User: The target is an ANTAR domain-containing protein from Propionibacteriales.

Target sequence: MNDDGADVADVFARLAVELHEEPGVEETVEAVLQFALQAVTCTYAGLLSRHHGRLTTLAVTDPVVEQCDKLQLDTGQGPALELLRGCETVLVPDTLKDDRWPDWAPQAAALGLRSLLCVRLWAGGVTHGVLQLINAEPDGFEPDDDAVAHILARHASVALATARQEESLRQAVDARKLIGQAQGILMERFGVDADQAFAVLRRYSQNSNTKLRDVAEQLIQTRRLPD

Starting binder: MSRRLRERFDRVDEFETPEEVFELFEDMLEFYFRRNGLPGPGDPGFRFFVAIFRDLRDEAIRRNDLQFLIRFLKFFYRNEGRFERFLRRFRR

The two are predicted to dock like this:
Amino acid sequence: MNDDGADVADVFARLAVELHEEPGVEETVEAVLQFALQAVTCTYAGLLSRHHGRLTTLAVTDPVVEQCDKLQLDTGQGPALELLRGCETVLVPDTLKDDRWPDWAPQAAALGLRSLLCVRLWAGGVTHGVLQLINAEPDGFEPDDDAVAHILARHASVALATARQEESLRQAVDARKLIGQAQGILMERFGVDADQAFAVLRRYSQNSNTKLRDVAEQLIQTRRLPD
Amino acid sequence: MSRRLRERFDRVDEFETPEEVFELFEDMLEFYFRRNGLPGPGDPGFRFFVAIFRDLRDEAIRRNDLQFLIRFLKFFYRNEGRFERFLRRFRR
Repeated sequence: MNDDGADVADVFARLAVELHEEPGVEETVEAVLQFALQAVTCTYAGLLSRHHGRLTTLAVTDPVVEQCDKLQLDTGQGPALELLRGCETVLVPDTLKDDRWPDWAPQAAALGLRSLLCVRLWAGGVTHGVLQLINAEPDGFEPDDDAVAHILARHASVALATARQEESLRQAVDARKLIGQAQGILMERFGVDADQAFAVLRRYSQNSNTKLRDVAEQLIQTRRLPD
Repeated sequence: MSRRLRERFDRVDEFETPEEVFELFEDMLEFYFRRNGLPGPGDPGFRFFVAIFRDLRDEAIRRNDLQFLIRFLKFFYRNEGRFERFLRRFRR
């Protein structure tokens, strides 16, 4: 973080307040899934999140969707994984007839998941996850459903991107506070100035392959630096 | 729904523009928010649903397909009970 931290912290604090004036990610995702169930003829809906390189079920309208998510992860196959490779939309007209995913598709059909319309959640040049709309019947989706699904996906994408940006900003503010506190401890303990204290923290962070904020937090909590 | 809104909804198939359908949606949404004790247009949730329907309107314009938008308004109306139950949860 360059500069005069007080000005930056104030900017981040105001930004965080402004972001919280909009619906949170949980409210938006729930609204998206409920709107999908009401506006698209689908039996189930779910949102699979990609965050920090990991795929996790963020929200589902029925536990069977979470089972489907786990099945995709376990087999390494499925429409969600295809979307993460760069496709914008995947339609599965009938899981019993699909030969793209021979380990996933028959098992999805056994779960009663017969047709799927999946849309990637893309915002700011990043794929944040996948919206999955699922029917218990084959050929359950109409041409209009694609347009609706993409509109819903865009709103979910913005919500996820915004929440992740807010989280990142909040973490930066928290990290700055922790690092400042740790600097204060080192300044007092060793009679060094703020720049010297920061250099000590940075050296330990680099030597231990540990994030700077975690080194600072450890010092604050244990009053010890990592070996 | 109020009598006035119901009369407008009953004539929705006579509407000639996506903007007319969108305006009816906004009025219906405001009615449901107020009925559930929510502030309406200033509420972030209200703005969220308006934004979704605005995107549907824009898609209807792009397709030159007014019936696309009318179908979603009719769906919204047919499911108003579910929507009102959701509003109570959404605002919690």

Advisor: Every structure and effect discussed here is computed, and none is measured.

User: What does R63→W do in the binder's helix 3?

Advisor: It is predicted to weaken binding greatly. R63 forms a salt bridge with target D144, whereas the tryptophan variant cannot be placed reliably on the target. A bulky, neutral ring may suit this acidic spot poorly.

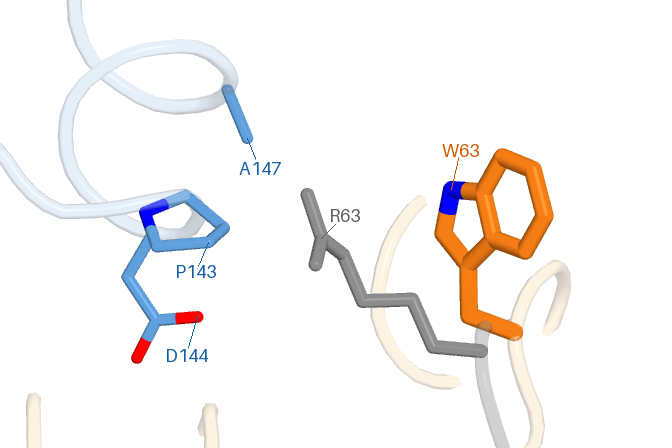
R63→W near target D144 and A147, with the old side chain gray, the new one orange and target residues blue. Dashes in these pictures mark polar contacts in a single prediction; only those that persist from model to model count as bonds in the text.

User: And D55→Q, in the same helix?

Advisor: Predicted affinity is lower. Glutamine still rests against target I151 but loses aspartate's salt bridge to R154 and hydrogen bond to H155, suggesting that the negative charge matters.

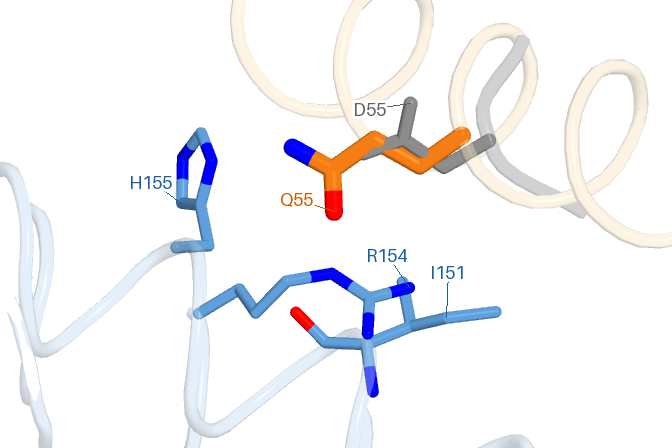
D55→Q beside target I151, R154 and H155.

User: What about F83→L in helix 5?

Advisor: Predicted binding is greatly improved, and this becomes the parent sequence. F83 has no consistent target contact, and leucine only grazes target Q38. Elsewhere, binder F72 gains target F35 and binder F76 gains Q38 and A39, although some contacts go, including binder R63's salt bridge. The smaller side chain may let helix 4 settle differently.

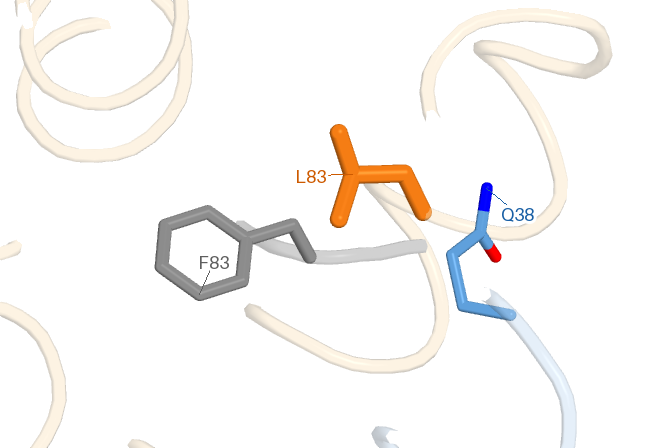
F83→L beside target Q38.

User: How does F68→I in helix 4 fare?

Advisor: The predicted effect is strongly negative. Phenylalanine lies against target D144 and A147, while isoleucine keeps only D144. The binder shifts, its F48 losing target V32 and H155 and its F72 losing V148, so the cost may be spread across the interface.

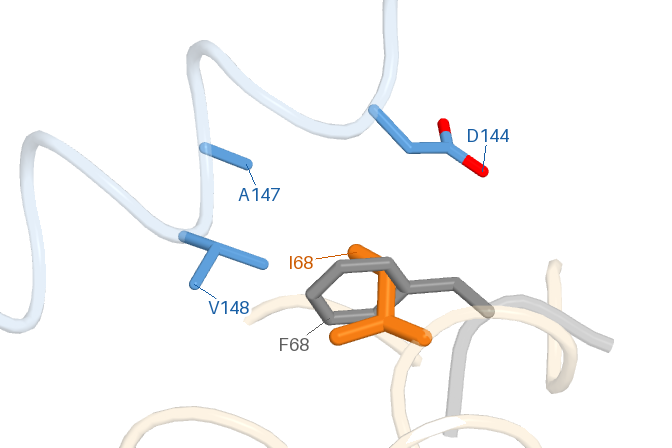
F68→I near target D144, A147 and V148, with the old binder overlaid on the new pose.

User: What happens with F48→I in helix 3?

Advisor: Predicted affinity is higher, making this the new parent sequence. Phenylalanine touches target A31, V32 and H155; isoleucine keeps A31 and trades the others for P23, E27 and T28. Binder L56 also gains target F35. A branched aliphatic side chain seems to fit this patch better.

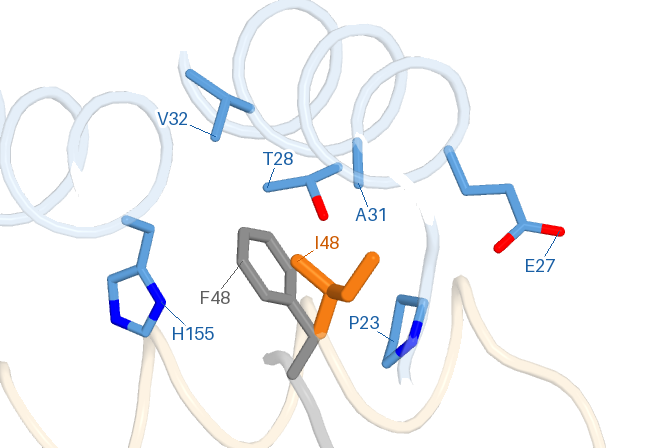
F48→I among target P23, E27, T28, A31, V32 and H155.

User: And I48→S at that position?

Advisor: Predicted binding is reduced. Serine only brushes target P23, E27, T28 and A31, where isoleucine packs. It is probably too small and polar to fill the space.

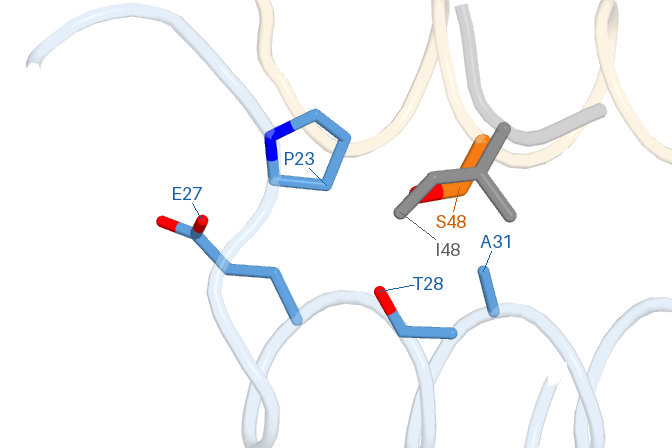
I48→S beside target P23, E27, T28 and A31.

User: What does F25→W in helix 2 do?

Advisor: Predicted affinity is much lower. F25 just reaches target F35, and tryptophan has no consistent target partner. The binder moves, and its F49 loses target A31 and Q34. The larger ring may disturb the binder's own packing.

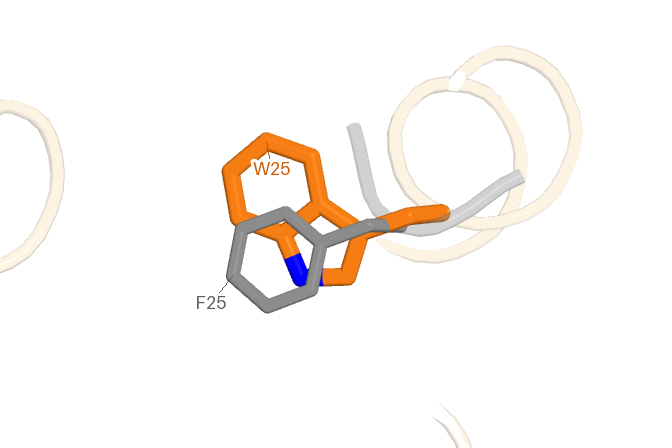
F25→W, with the old binder overlaid on the new pose.

User: How about I52→L in helix 3?

Advisor: Predicted binding is essentially unchanged, so the parent sequence keeps isoleucine. Both side chains contact target F35, L152 and H155, and leucine adds I151. This largely nonpolar patch appears to accept either shape.

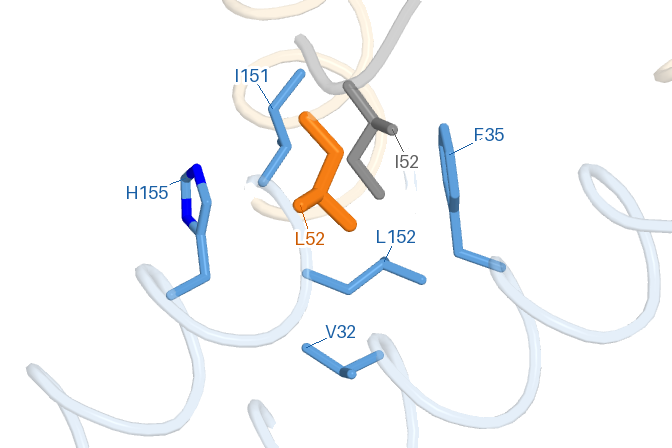
I52→L among target F35, I151, L152 and H155.

User: And F68→N in helix 4?

Advisor: The predicted effect is about neutral, and F68 stays. Both residues lie against target D144, so a ring seems dispensable. Isoleucine's earlier penalty might reflect its branching near the backbone, but that variant also has a different parent sequence.

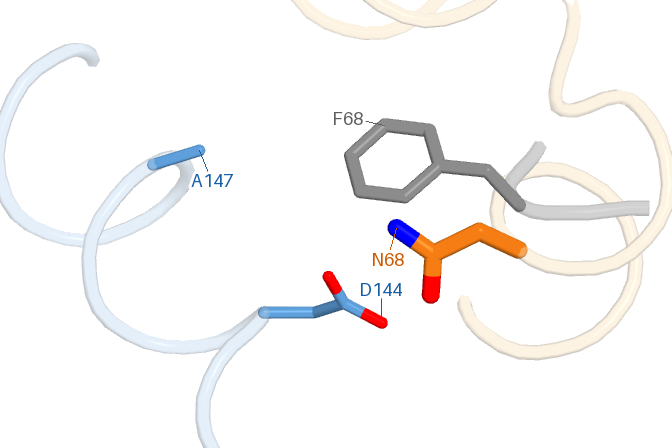
F68→N near target D144 and A147.

User: What comes of D55→M in helix 3?

Advisor: This change is predicted to weaken binding sharply. Aspartate touches target I151 and bonds with R154 and H155, while the methionine variant has no dependable bound arrangement. Together with the glutamine result, this suggests a preference for a short acidic side chain.

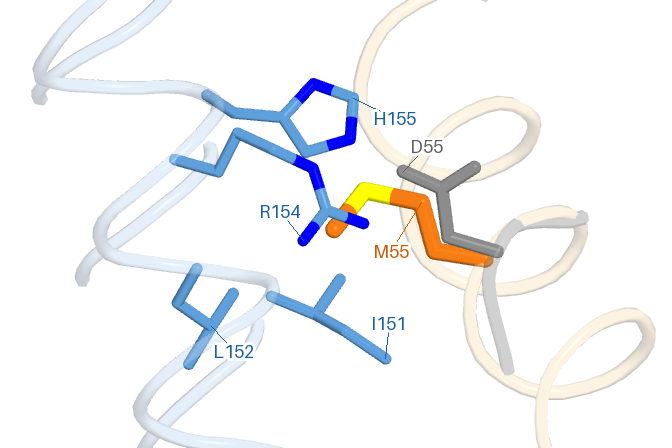
D55→M near target I151, R154 and H155, with the variant overlaid on the earlier pose.

User: What about P44→Q, also in helix 3?

Advisor: Predicted affinity is about the same, and proline stays. P44 sits against target P23 and E27. Glutamine keeps P23 and exchanges E27 for a hydrogen bond to the backbone of target E21, apparently an even trade.

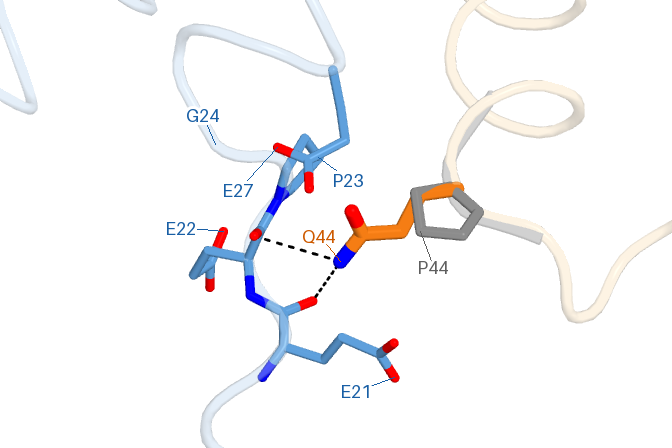
P44→Q beside target E21, P23 and E27.

User: How does R82→W in helix 5 turn out?

Advisor: Predicted binding is greatly reduced. Arginine donates a hydrogen bond to the backbone of target L37; tryptophan instead leans on Q38. Binder L56, F72 and F75 each lose a contact too. Despite some new contacts elsewhere, the ring seems a poor substitute for arginine's flexible, polar reach.

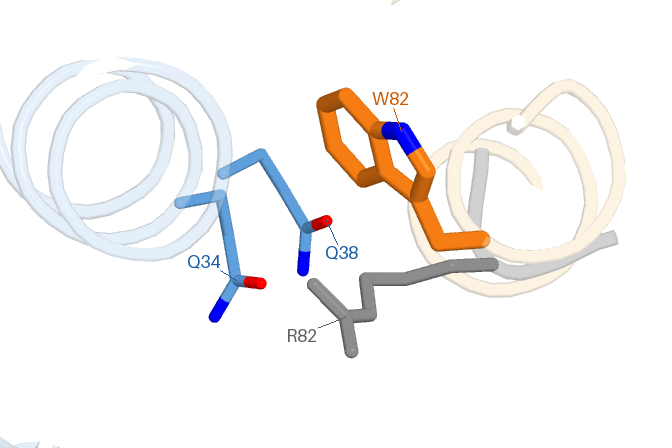
R82→W near target Q34 and Q38, with the old binder overlaid on the new pose.

User: And L56→W in helix 3?

Advisor: The predicted effect is negative. Leucine meets target F35, V148 and I151, whereas tryptophan swaps F35 for A147. Both are hydrophobic, so size or shape is the likely problem.

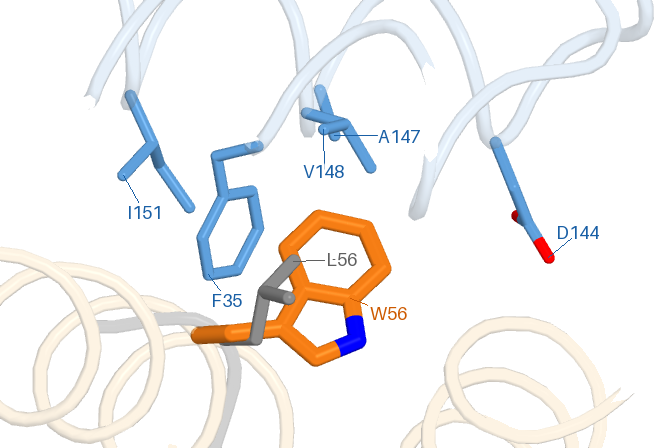
L56→W among target F35, A147, V148 and I151.

User: What does R63→Y do in that helix?

Advisor: Predicted affinity is far lower. In the current parent sequence, R63 again pairs with target D144; with tyrosine, no reliable placement emerges. Since the F83→L variant fares well without that salt bridge, the aromatic replacements may cost more than the lost pairing alone.

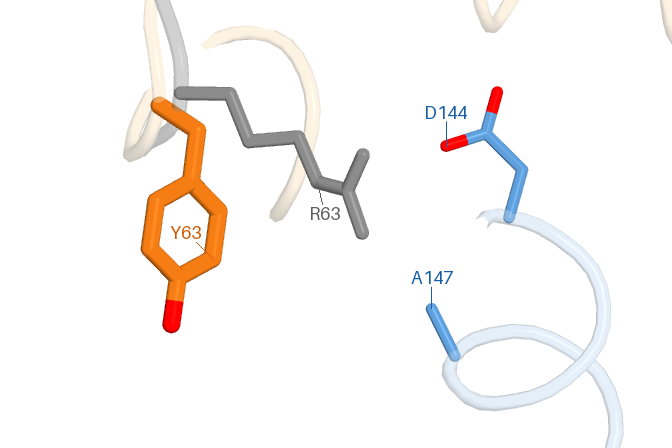
R63→Y near target D144 and A147, with the variant overlaid on the earlier pose.

User: How about F75→R in helix 4?

Advisor: It is predicted to strengthen binding, and the variant becomes the parent sequence. Phenylalanine rests on target A39, V40 and T41. Arginine keeps A39 and forms salt bridges with target E142 and D145, while binder R89 gains one with target E30. Matching the acidic patch plausibly explains the gain.

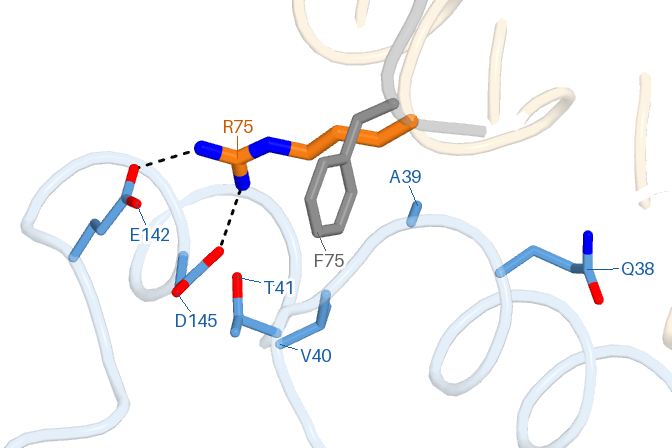
F75→R among target A39, V40, T41, E142 and D145.

User: And F72→V, in the same helix?

Advisor: Predicted binding is roughly unchanged, so F72 stays. Phenylalanine contacts target A39, D144 and V148, while valine only skims A39 and V148. Binder F68 gains target V148, which may compensate, but the contacts do not clearly explain the tolerance.

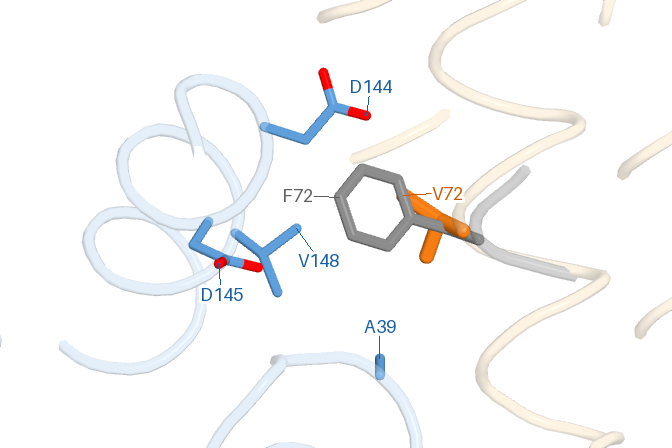
F72→V near target A39, D144 and V148.

User: Which design ranks highest overall?

Advisor: The one combining F83→L, F48→I and F75→R, whose predicted affinity is far higher than the starting binder's.

Final binder: MSRRLRERFDRVDEFETPEEVFELFEDMLEFYFRRNGLPGPGDPGFRIFVAIFRDLRDEAIRRNDLQFLIRFLKRFYRNEGRLERFLRRFRR

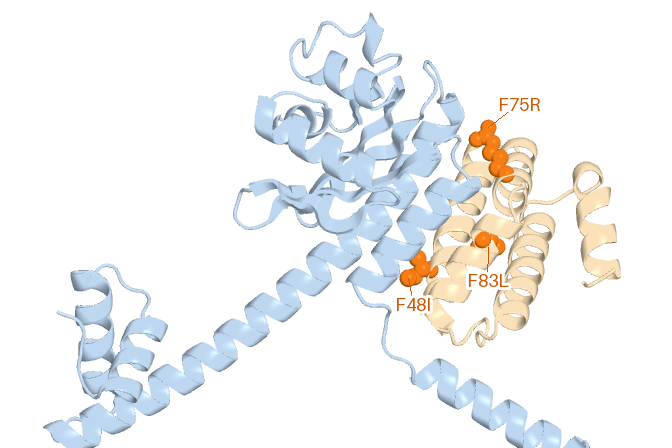
The whole final complex, with the target pale blue, the binder pale orange and side chains that differ from the start as orange spheres.

User: What does this target want from a binder?

Advisor: The predictions favor a hydrophobic center of moderate-sized side chains: isoleucine at binder position 48 against target P23, T28 and A31, isoleucine or leucine at 52 against F35 and L152, and leucine at 56 against F35, V148 and I151. At binder position 83, leucine is preferred to phenylalanine, probably through an indirect effect.

Around that center they favor polar partners: aspartate at binder position 55 near target R154 and H155, arginines at 63 and 75 facing the target's acidic E142, D144 and D145, and arginine at 82 reaching the backbone of target L37.

The binder tolerates glutamine at 44, asparagine at 68 and valine at 72, each taken singly. The predictions disfavor tryptophan at 25, 56, 63 or 82, tyrosine at 63, neutral replacements at 55, serine at 48 and, at least alongside binder F48, isoleucine at 68.